# Side-chain changes in a minibinder against tyrosyl-DNA phosphodiesterase 2

This site on bdelloid rotifer tyrosyl-DNA phosphodiesterase 2 posed a mixed chemical problem: its strand edges offered backbone hydrogen bonds, while the surrounding side chains ranged from greasy to charged. All structures and binding effects described here were computed, not measured, and may be mistaken.

Target sequence: MDRNLLIVHAIYEGSIEIDLMTSHHESCKPGANERVRQLKLCFEKMIEAPANRIVLFGGDLNMRDNELIRAGNIPAGICDLWIEMGKREEYAYTWDMQLNTNLDFSANNFRPRCRFDRMYFRGATSPTVKFKPISFKLQGLEIIQSIQRFCSDHWAIQAEFEV

Starting binder, 87 residues: RRITVVYLSVEAPAEVIDGLVSGERAQKIAARLRFEIEMRDGRSYEVRPLASTRDEIEFEVTRPGEEPVRRTFPKRDILVITLIRAN

A model of the two together, with the target as the first chain:
Amino acid sequence: MDRNLLIVHAIYEGSIEIDLMTSHHESCKPGANERVRQLKLCFEKMIEAPANRIVLFGGDLNMRDNELIRAGNIPAGICDLWIEMGKREEYAYTWDMQLNTNLDFSANNFRPRCRFDRMYFRGATSPTVKFKPISFKLQGLEIIQSIQRFCSDHWAIQAEFEV
Amino acid sequence: RRITVVYLSVEAPAEVIDGLVSGERAQKIAARLRFEIEMRDGRSYEVRPLASTRDEIEFEVTRPGEEPVRRTFPKRDILVITLIRAN
């Protein structure tokens, strides 16, 4: 699979500089070492971004918690928005075989729920910019009536900010 | 004032380039965009997407003081794609 990091340099309302980042990490169990390398790259690019910029990463990390530990944990100055907004269980599982019937193809009763999609945030510090996370939620949990399927195999992840 | 950001988990970043080269309207938009690609070997290039296949992307590569050249890169060799805010 083609695994790369996309970065967009944006300016909100002519004054707030934002780096928007996304990637889709290696899947399946044998890809763990590559996922760790990909996560390290993500954090490295977030830290390297100029200090005057807000940095927001969202992506399908295919992450298991032990792989985050292997990557060196979340660097100082970066937070996981699901955690920061209170670790609400109803917004945890972005890939959910119990609720997402698009995934109803297992031959057994194993119905895992995984927090593969995560959003990381680094504020701006030089100068400090008012850009405060206020919520984290899942989206896309409505069935499209005409086809009786969800829009994706993953729920989307959403954050709101007060500026 | 509130800003909402939604991330969708549906495409690899290199596949976004496929959309930019897949028609005349998309190509007019892409012609106004500039990208930097960083390869897995650490080399970086300033580029404009021209065409793609399943496994490769053809770019116009620009270097200071030189005429642009067309080069094709395997998608798997691209580590980072940055959309540069153009002047």

In the starting model, binder strand 1 paired with the target strand spanning I157 to V163, and binder strand 6 paired with target L5 and I7. The beginning of binder helix 1 rested against target N4, L6 and S23. Each variant was made from, and compared with, the baseline, meaning the best design up to that point. All changes were in the binder.

## S9->G and E11->L

The loop changes S9->G and E11->L were together predicted to be beneficial and became the baseline. Glycine gave up the serine's contact with target H154, position 11 had no lasting partner in either form, and binder P13 gained contact with target L5. These small shifts did not clearly explain the improvement.

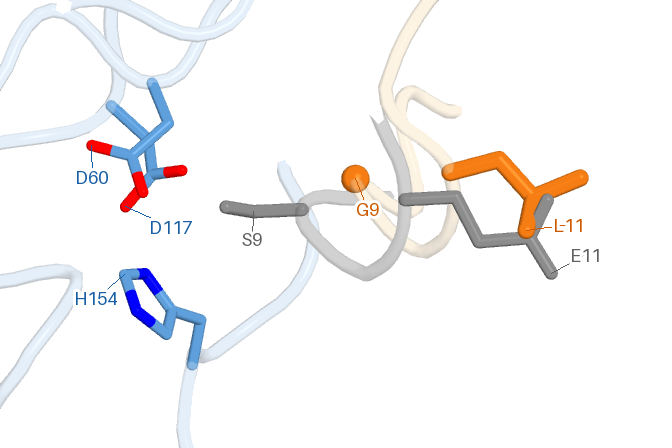
S9->G and E11->L with target D60, D117 and H154, showing old side chains in gray, new ones in orange and target residues in blue. These views use one predicted model apiece and draw its polar contacts as dashes; a bond that most other predictions lack is treated as absent in the text.

## I3->V, A12->T and G19->A

The calculation favored I3->V, A12->T and G19->A, and all were kept. In strand 1, the shorter valine lost target F131 but still met Y12 and V163 and paired with F161. Loop residue T12 settled against target H24, which alanine had only grazed, while helix position 19 stayed out of the interface. The closer fit at H24 may have helped, though no change was tested alone.

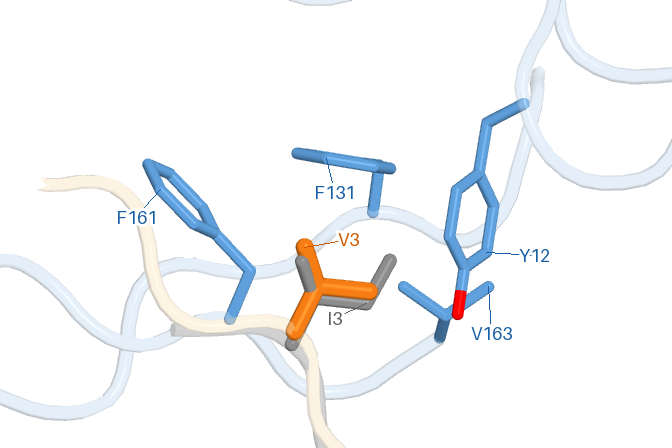
I3->V beside target Y12, F131, F161 and V163.

## Y7->S and R40->D

With Y7->S and R40->D, the design was expected to be a weaker binder. The strand 1 tyrosine had lain against target G58, G59, D117 and I157 and hydrogen-bonded to the D60 backbone. Serine retained only the backbone pairing with I157. Loop residue D40 shed the arginine's unfavorable approach to target R3, but also its salt bridge with target E34. Either loss could have mattered.

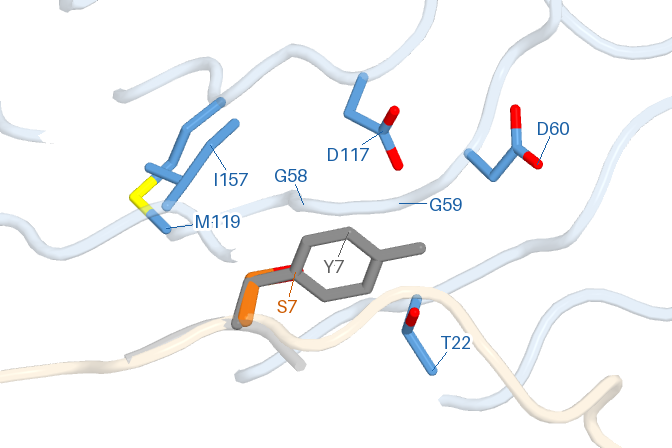
Y7->S with target G58, G59, D60, D117 and I157.

## Y7->L and L8->F

Y7->L with L8->F was predicted to be deleterious. Leucine still covered target G58, G59 and I157 and reached M119, but lost D117 and the hydrogen bond to D60. In the adjoining loop, F8 made firmer contact with target A156. The added nonpolar contact apparently could not replace what tyrosine supplied.

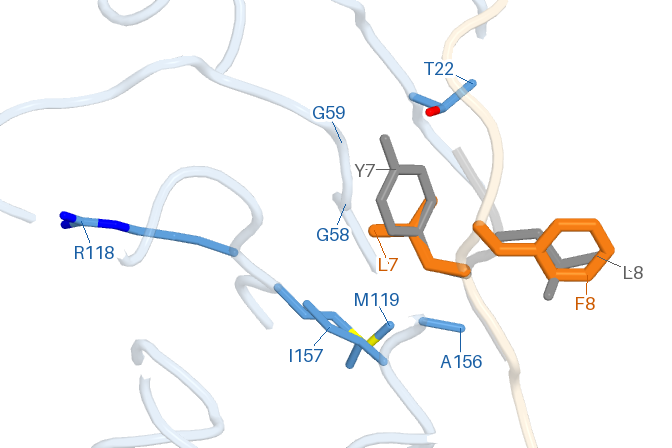
Y7->L and L8->F near target G58, G59, M119, A156 and I157.

## Y7->T, P13->W and K75->N

The calculation strongly disfavored Y7->T, P13->W and K75->N. Threonine hydrogen-bonded to the target I157 backbone but abandoned the tyrosine's other partners. In helix 1, tryptophan kept target N4 and L6 but lost S23, and neighboring binder T12 left target H24. Loop position 75 retained its backbone bond to target N4, so the damage more likely arose at positions 7 and 13.

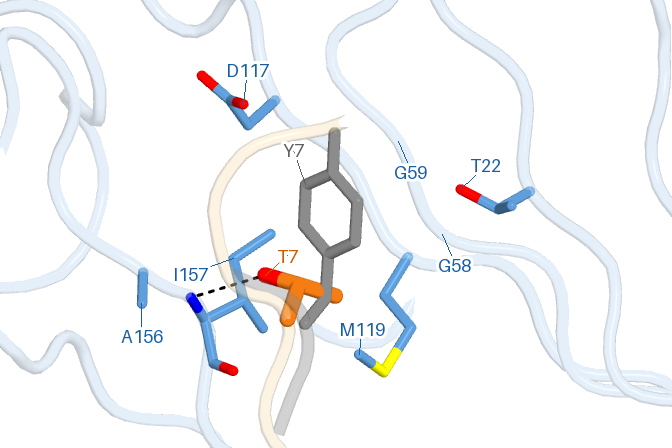
Y7->T with target G58, G59, D117 and I157.

## V3->Y and V16->L

V3->Y with V16->L was predicted to be very harmful. The binder could not be placed reliably, leaving no new contacts to interpret. V3 had sat against target Y12 and V163, whereas helix residue V16 had only brushed target L6. A bulky ring at position 3 may have crowded the strand pairing, although leucine could also have disturbed the helix.

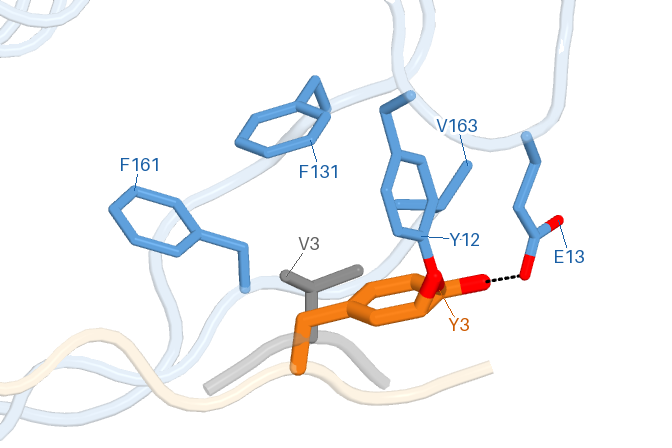
V3->Y with target Y12, F131, F161 and V163.

## V10->P, P13->E and V80->A

The variant carrying V10->P, P13->E and V80->A was expected to be a much weaker binder. Its position on the target was uncertain, so only the former contacts offered clues. Glutamate put a charge where proline had met target N4, L6 and S23, and alanine shortened a strand 6 side chain that had touched target I7. Proline at position 10 might also have strained its loop.

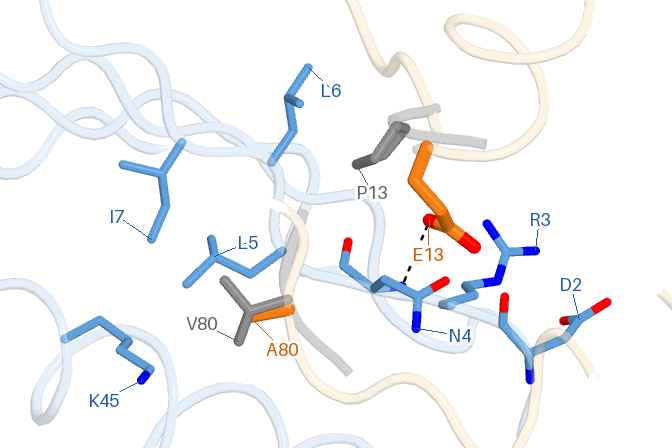
P13->E and V80->A with target N4, L5, L6 and I7.

## P13->A, E38->P and L83->A

P13->A, E38->P and L83->A were predicted to be strongly deleterious. A13 lost target S23. In strand 2, P38 removed the salt bridge to target K45 and, lacking an amide hydrogen, may have weakened the binder's own sheet. In strand 6, A83 added backbone pairing with target H9 but no longer reached V8, and binder L79 lost target L41. The cost could not be assigned to one change.

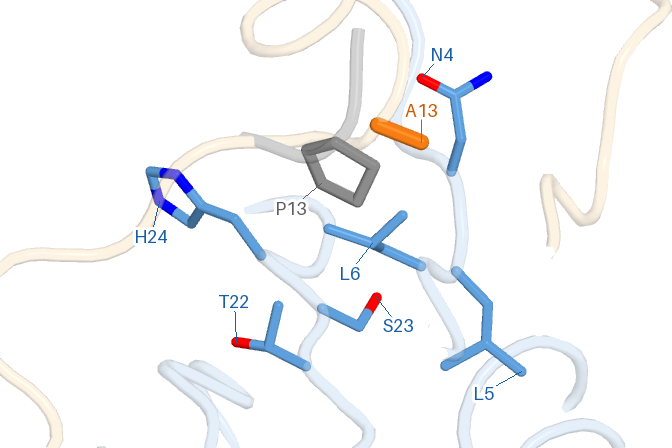
P13->A near target N4, L6, T22 and S23.

## R2->W and L83->V

R2->W with L83->V was predicted to be neutral and was not kept. In strand 1, tryptophan stayed against target I134 and added E162. V83 preserved the contact with target V8 and paired with both I7 and H9, while binder T4 gained a hydrogen bond to target E160. Both substitutions seemed tolerated, but the extra contacts brought no net advantage.

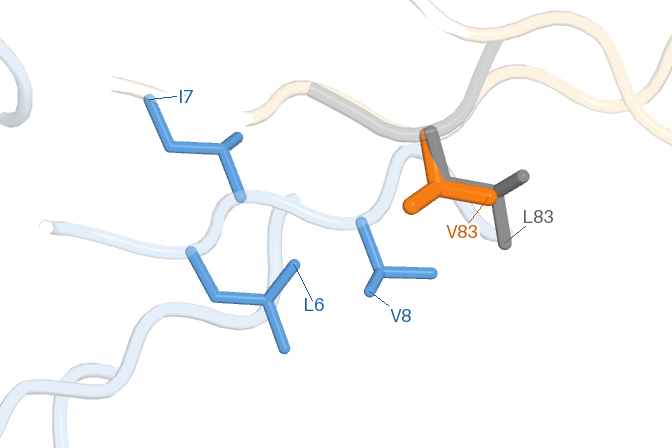
L83->V beside target L6, I7 and V8.

## Y7->P and K75->P

Y7->P and K75->P were heavily disfavored by the calculation. P7 touched target M119 and I157 but lost the backbone pairing with I157, along with the tyrosine's other interactions. P75 kept its backbone bond to target N4. Because proline cannot donate a backbone hydrogen bond, interrupted pairing at position 7 was a plausible contributor.

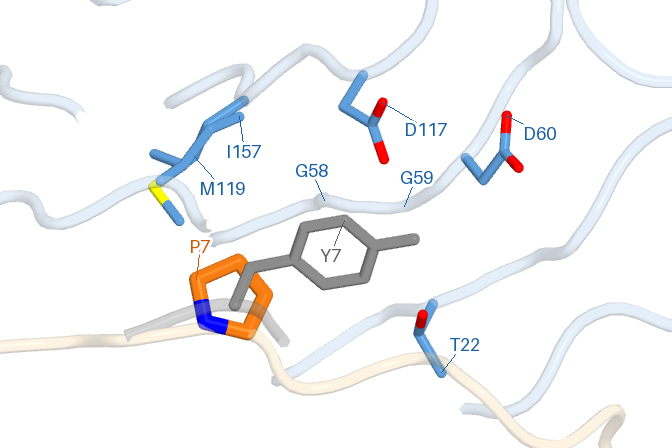
Y7->P with target G58, D60, M119 and I157.

## A14->M and N87->D

A14->M with N87->D was predicted to be helpful, and this variant became the baseline. In helix 1, alanine had skimmed target D2 and N4, and methionine only skimmed N4. The terminal residue 87 had no persistent target partner before or after. Direct contacts did not account for the gain.

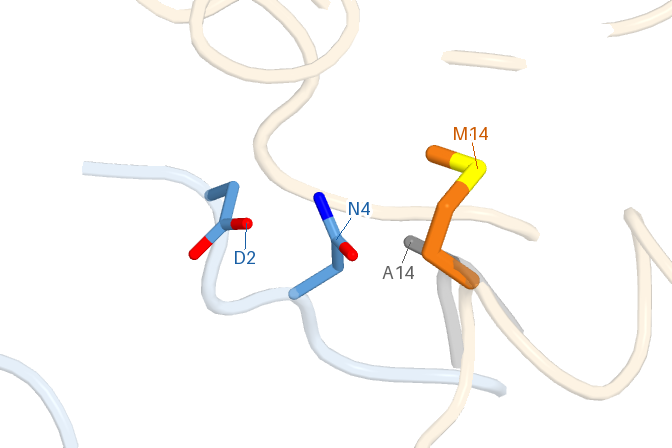
A14->M near target D2 and N4.

## Y7->R and V10->D

The calculation disfavored Y7->R with V10->D. Arginine stayed over target G58 and G59, formed a salt bridge with D117, and hydrogen-bonded to T22 and the backbones of S23 and G58. It lost the D60 bond and side-chain contact with I157. Loop residue D10 only grazed target S152. The new polar interactions may not have repaid the cost of stripping water from a charged group.

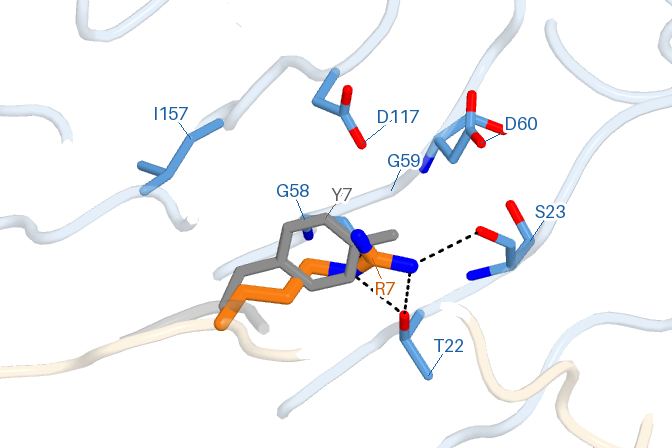
Y7->R among target T22, S23, G58, D60 and D117.

## P13->L and I78->V

P13->L with I78->V was expected to give a far weaker binder. No dependable bound arrangement emerged. In the baseline, P13 fitted against target N4, L6, T22 and S23, while loop residue I78 bonded to target N4 through its backbone. Valine could in principle preserve that bond, making loss of the compact, helix-starting proline the likelier cause.

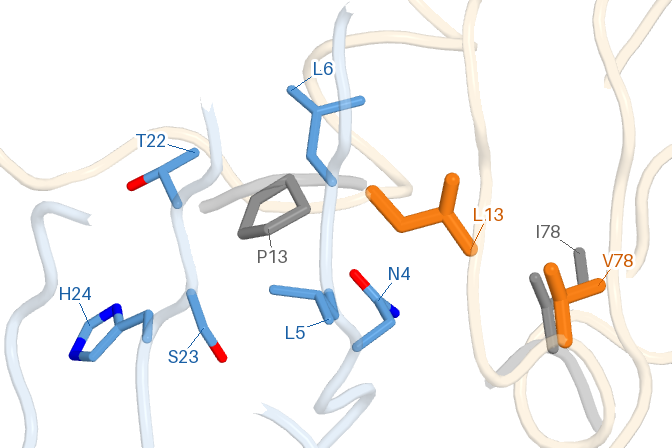
P13->L and I78->V with target N4, L6, T22 and S23.

## Y7->R, V10->D and T82->I

Together, Y7->R, V10->D and T82->I were predicted to be harmful. Arginine again traded the bond to target D60 for a polar network that included the D117 salt bridge, and binder D10 now hydrogen-bonded to target S152. In strand 6, isoleucine touched target I7 and H9 just as threonine had. Its greater hydrophobicity did not rescue the charged pair.

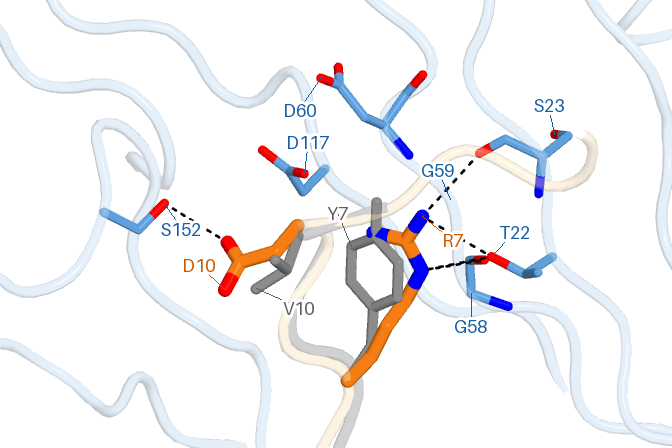
Y7->R and V10->D with target T22, G58, D117 and S152.

## Y7->F, T12->N and E38->R

Y7->F, T12->N and E38->R were disfavored by the calculation. Without the hydroxyl, the ring lost its bond to target D60 and lay against T22, L56, F57, G58, M119 and I157. N12 added hydrogen bonds to target R3 and H24. R38 replaced the salt bridge to target K45 with a close approach of like charges. That repulsion or the missing hydroxyl could have explained the result.

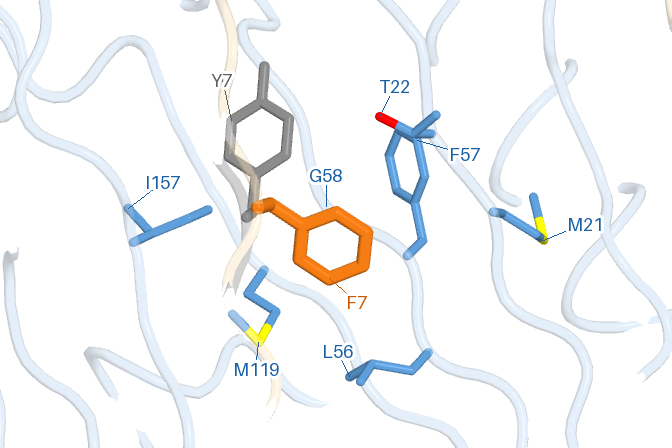
Y7->F among target T22, L56, F57, G58, M119 and I157.

## Y7->R and T82->I

Y7->R with T82->I was predicted to be deleterious. Arginine again bridged to target D117 without bonding to D60, and I82 kept target I7 and H9. Target E160 gained a hydrogen bond from binder T4 but lost its salt bridge with binder R2. Since V10 was intact, aspartate there was probably not the only liability in the earlier arginine variants.

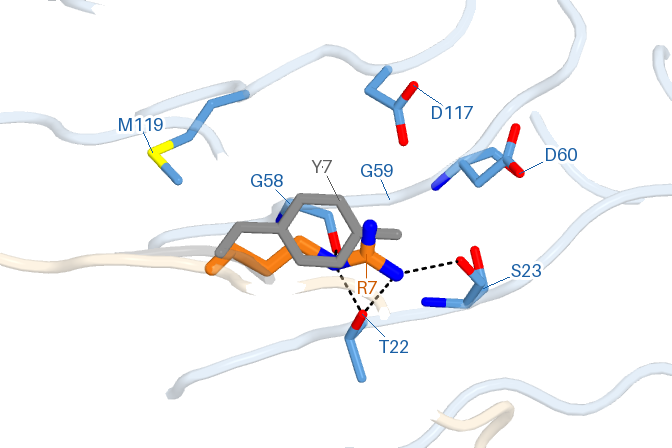
Y7->R with target T22, G58, G59, D60 and D117.

## V10->D and T82->I

The variant with V10->D and T82->I was expected to be a weaker binder. D10 hydrogen-bonded to target S152, and I82 retained the threonine's partners. Strand 1 contacts shifted: binder Y7 exchanged target D117 for T22, V5 lost target F161, and V3 gained target F131. Every pairing of Y7->R, V10->D and T82->I had now fallen below the baseline, so no single change explained all the losses.

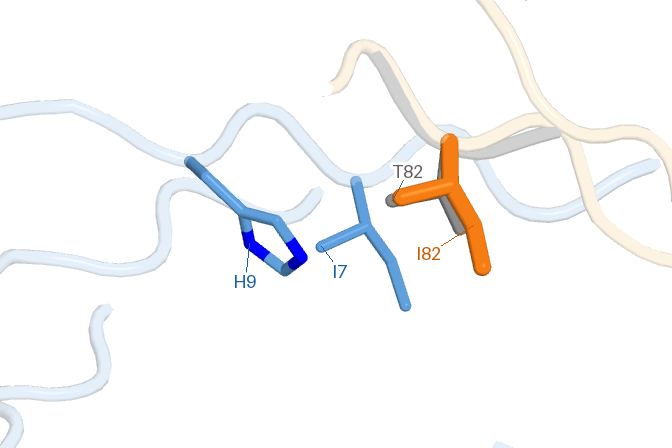
T82->I beside target I7 and H9.

## V16->I and R76->K

V16->I with R76->K was predicted to be harmless but offered no gain, so the baseline stood. Isoleucine met target L6 as valine had. In the loop, K76 lost target M1 and only brushed D2, while binder K75 gained contact with D2. Both changes conserved the side chain's character, which probably explained their tolerance.

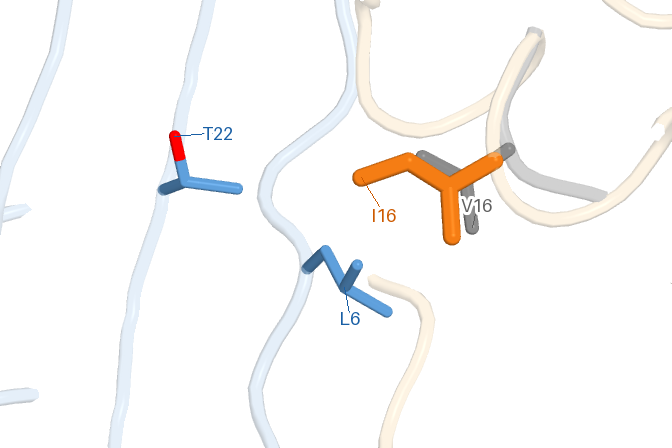
V16->I near target L6 and T22.

## The final design and what the predictions favored

The best design was the variant that introduced A14->M and N87->D, on top of S9->G, E11->L, I3->V, A12->T and G19->A. It was expected to be a much stronger binder than the start, and its interface was modelled with confidence.

Final sequence: RRVTVVYLGVLTPMEVIDALVSGERAQKIAARLRFEIEMRDGRSYEVRPLASTRDEIEFEVTRPGEEPVRRTFPKRDILVITLIRAD

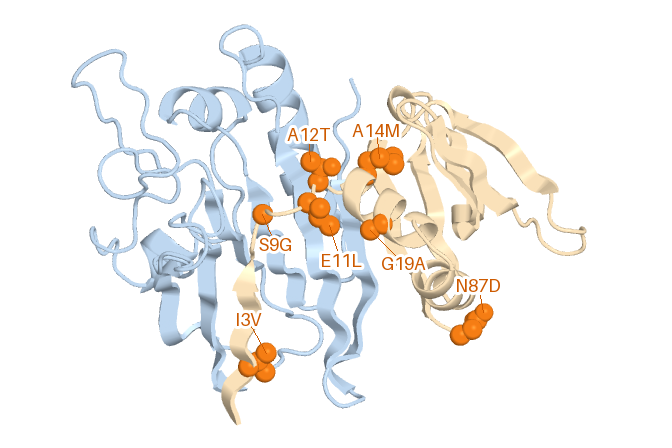
The whole final complex, with the target in pale blue, the binder in pale orange and side chains that differ from the start as orange spheres.

The predictions favored a binder that paired with both target strands: positions 1, 3, 5 and 7 along target V163 to I157, and positions 79, 81 and 83 along target L5 to H9. Modest aliphatic side chains suited much of this surface, with valine at 3, 5 and 80, leucine at 79, isoleucine at 81, and leucine or valine at 83.

At binder position 7 they favored tyrosine, which laid a flat ring over target G58 and G59 while hydrogen-bonding to the D60 backbone. They also favored compact proline at 13, threonine at 12 against target H24, and glutamate at 38 opposite target K45. Every variant replacing Y7, P13 or E38 fared worse, although always with other changes present.

The changes to avoid, by the same predictions, were those replacements, proline within strands, a bulky ring at position 3, and combinations of R7, D10 and I82. Extra hydrogen bonds or salt bridges did not ensure improvement. The predicted gains came from variants that preserved the strand pairing and mostly altered its periphery.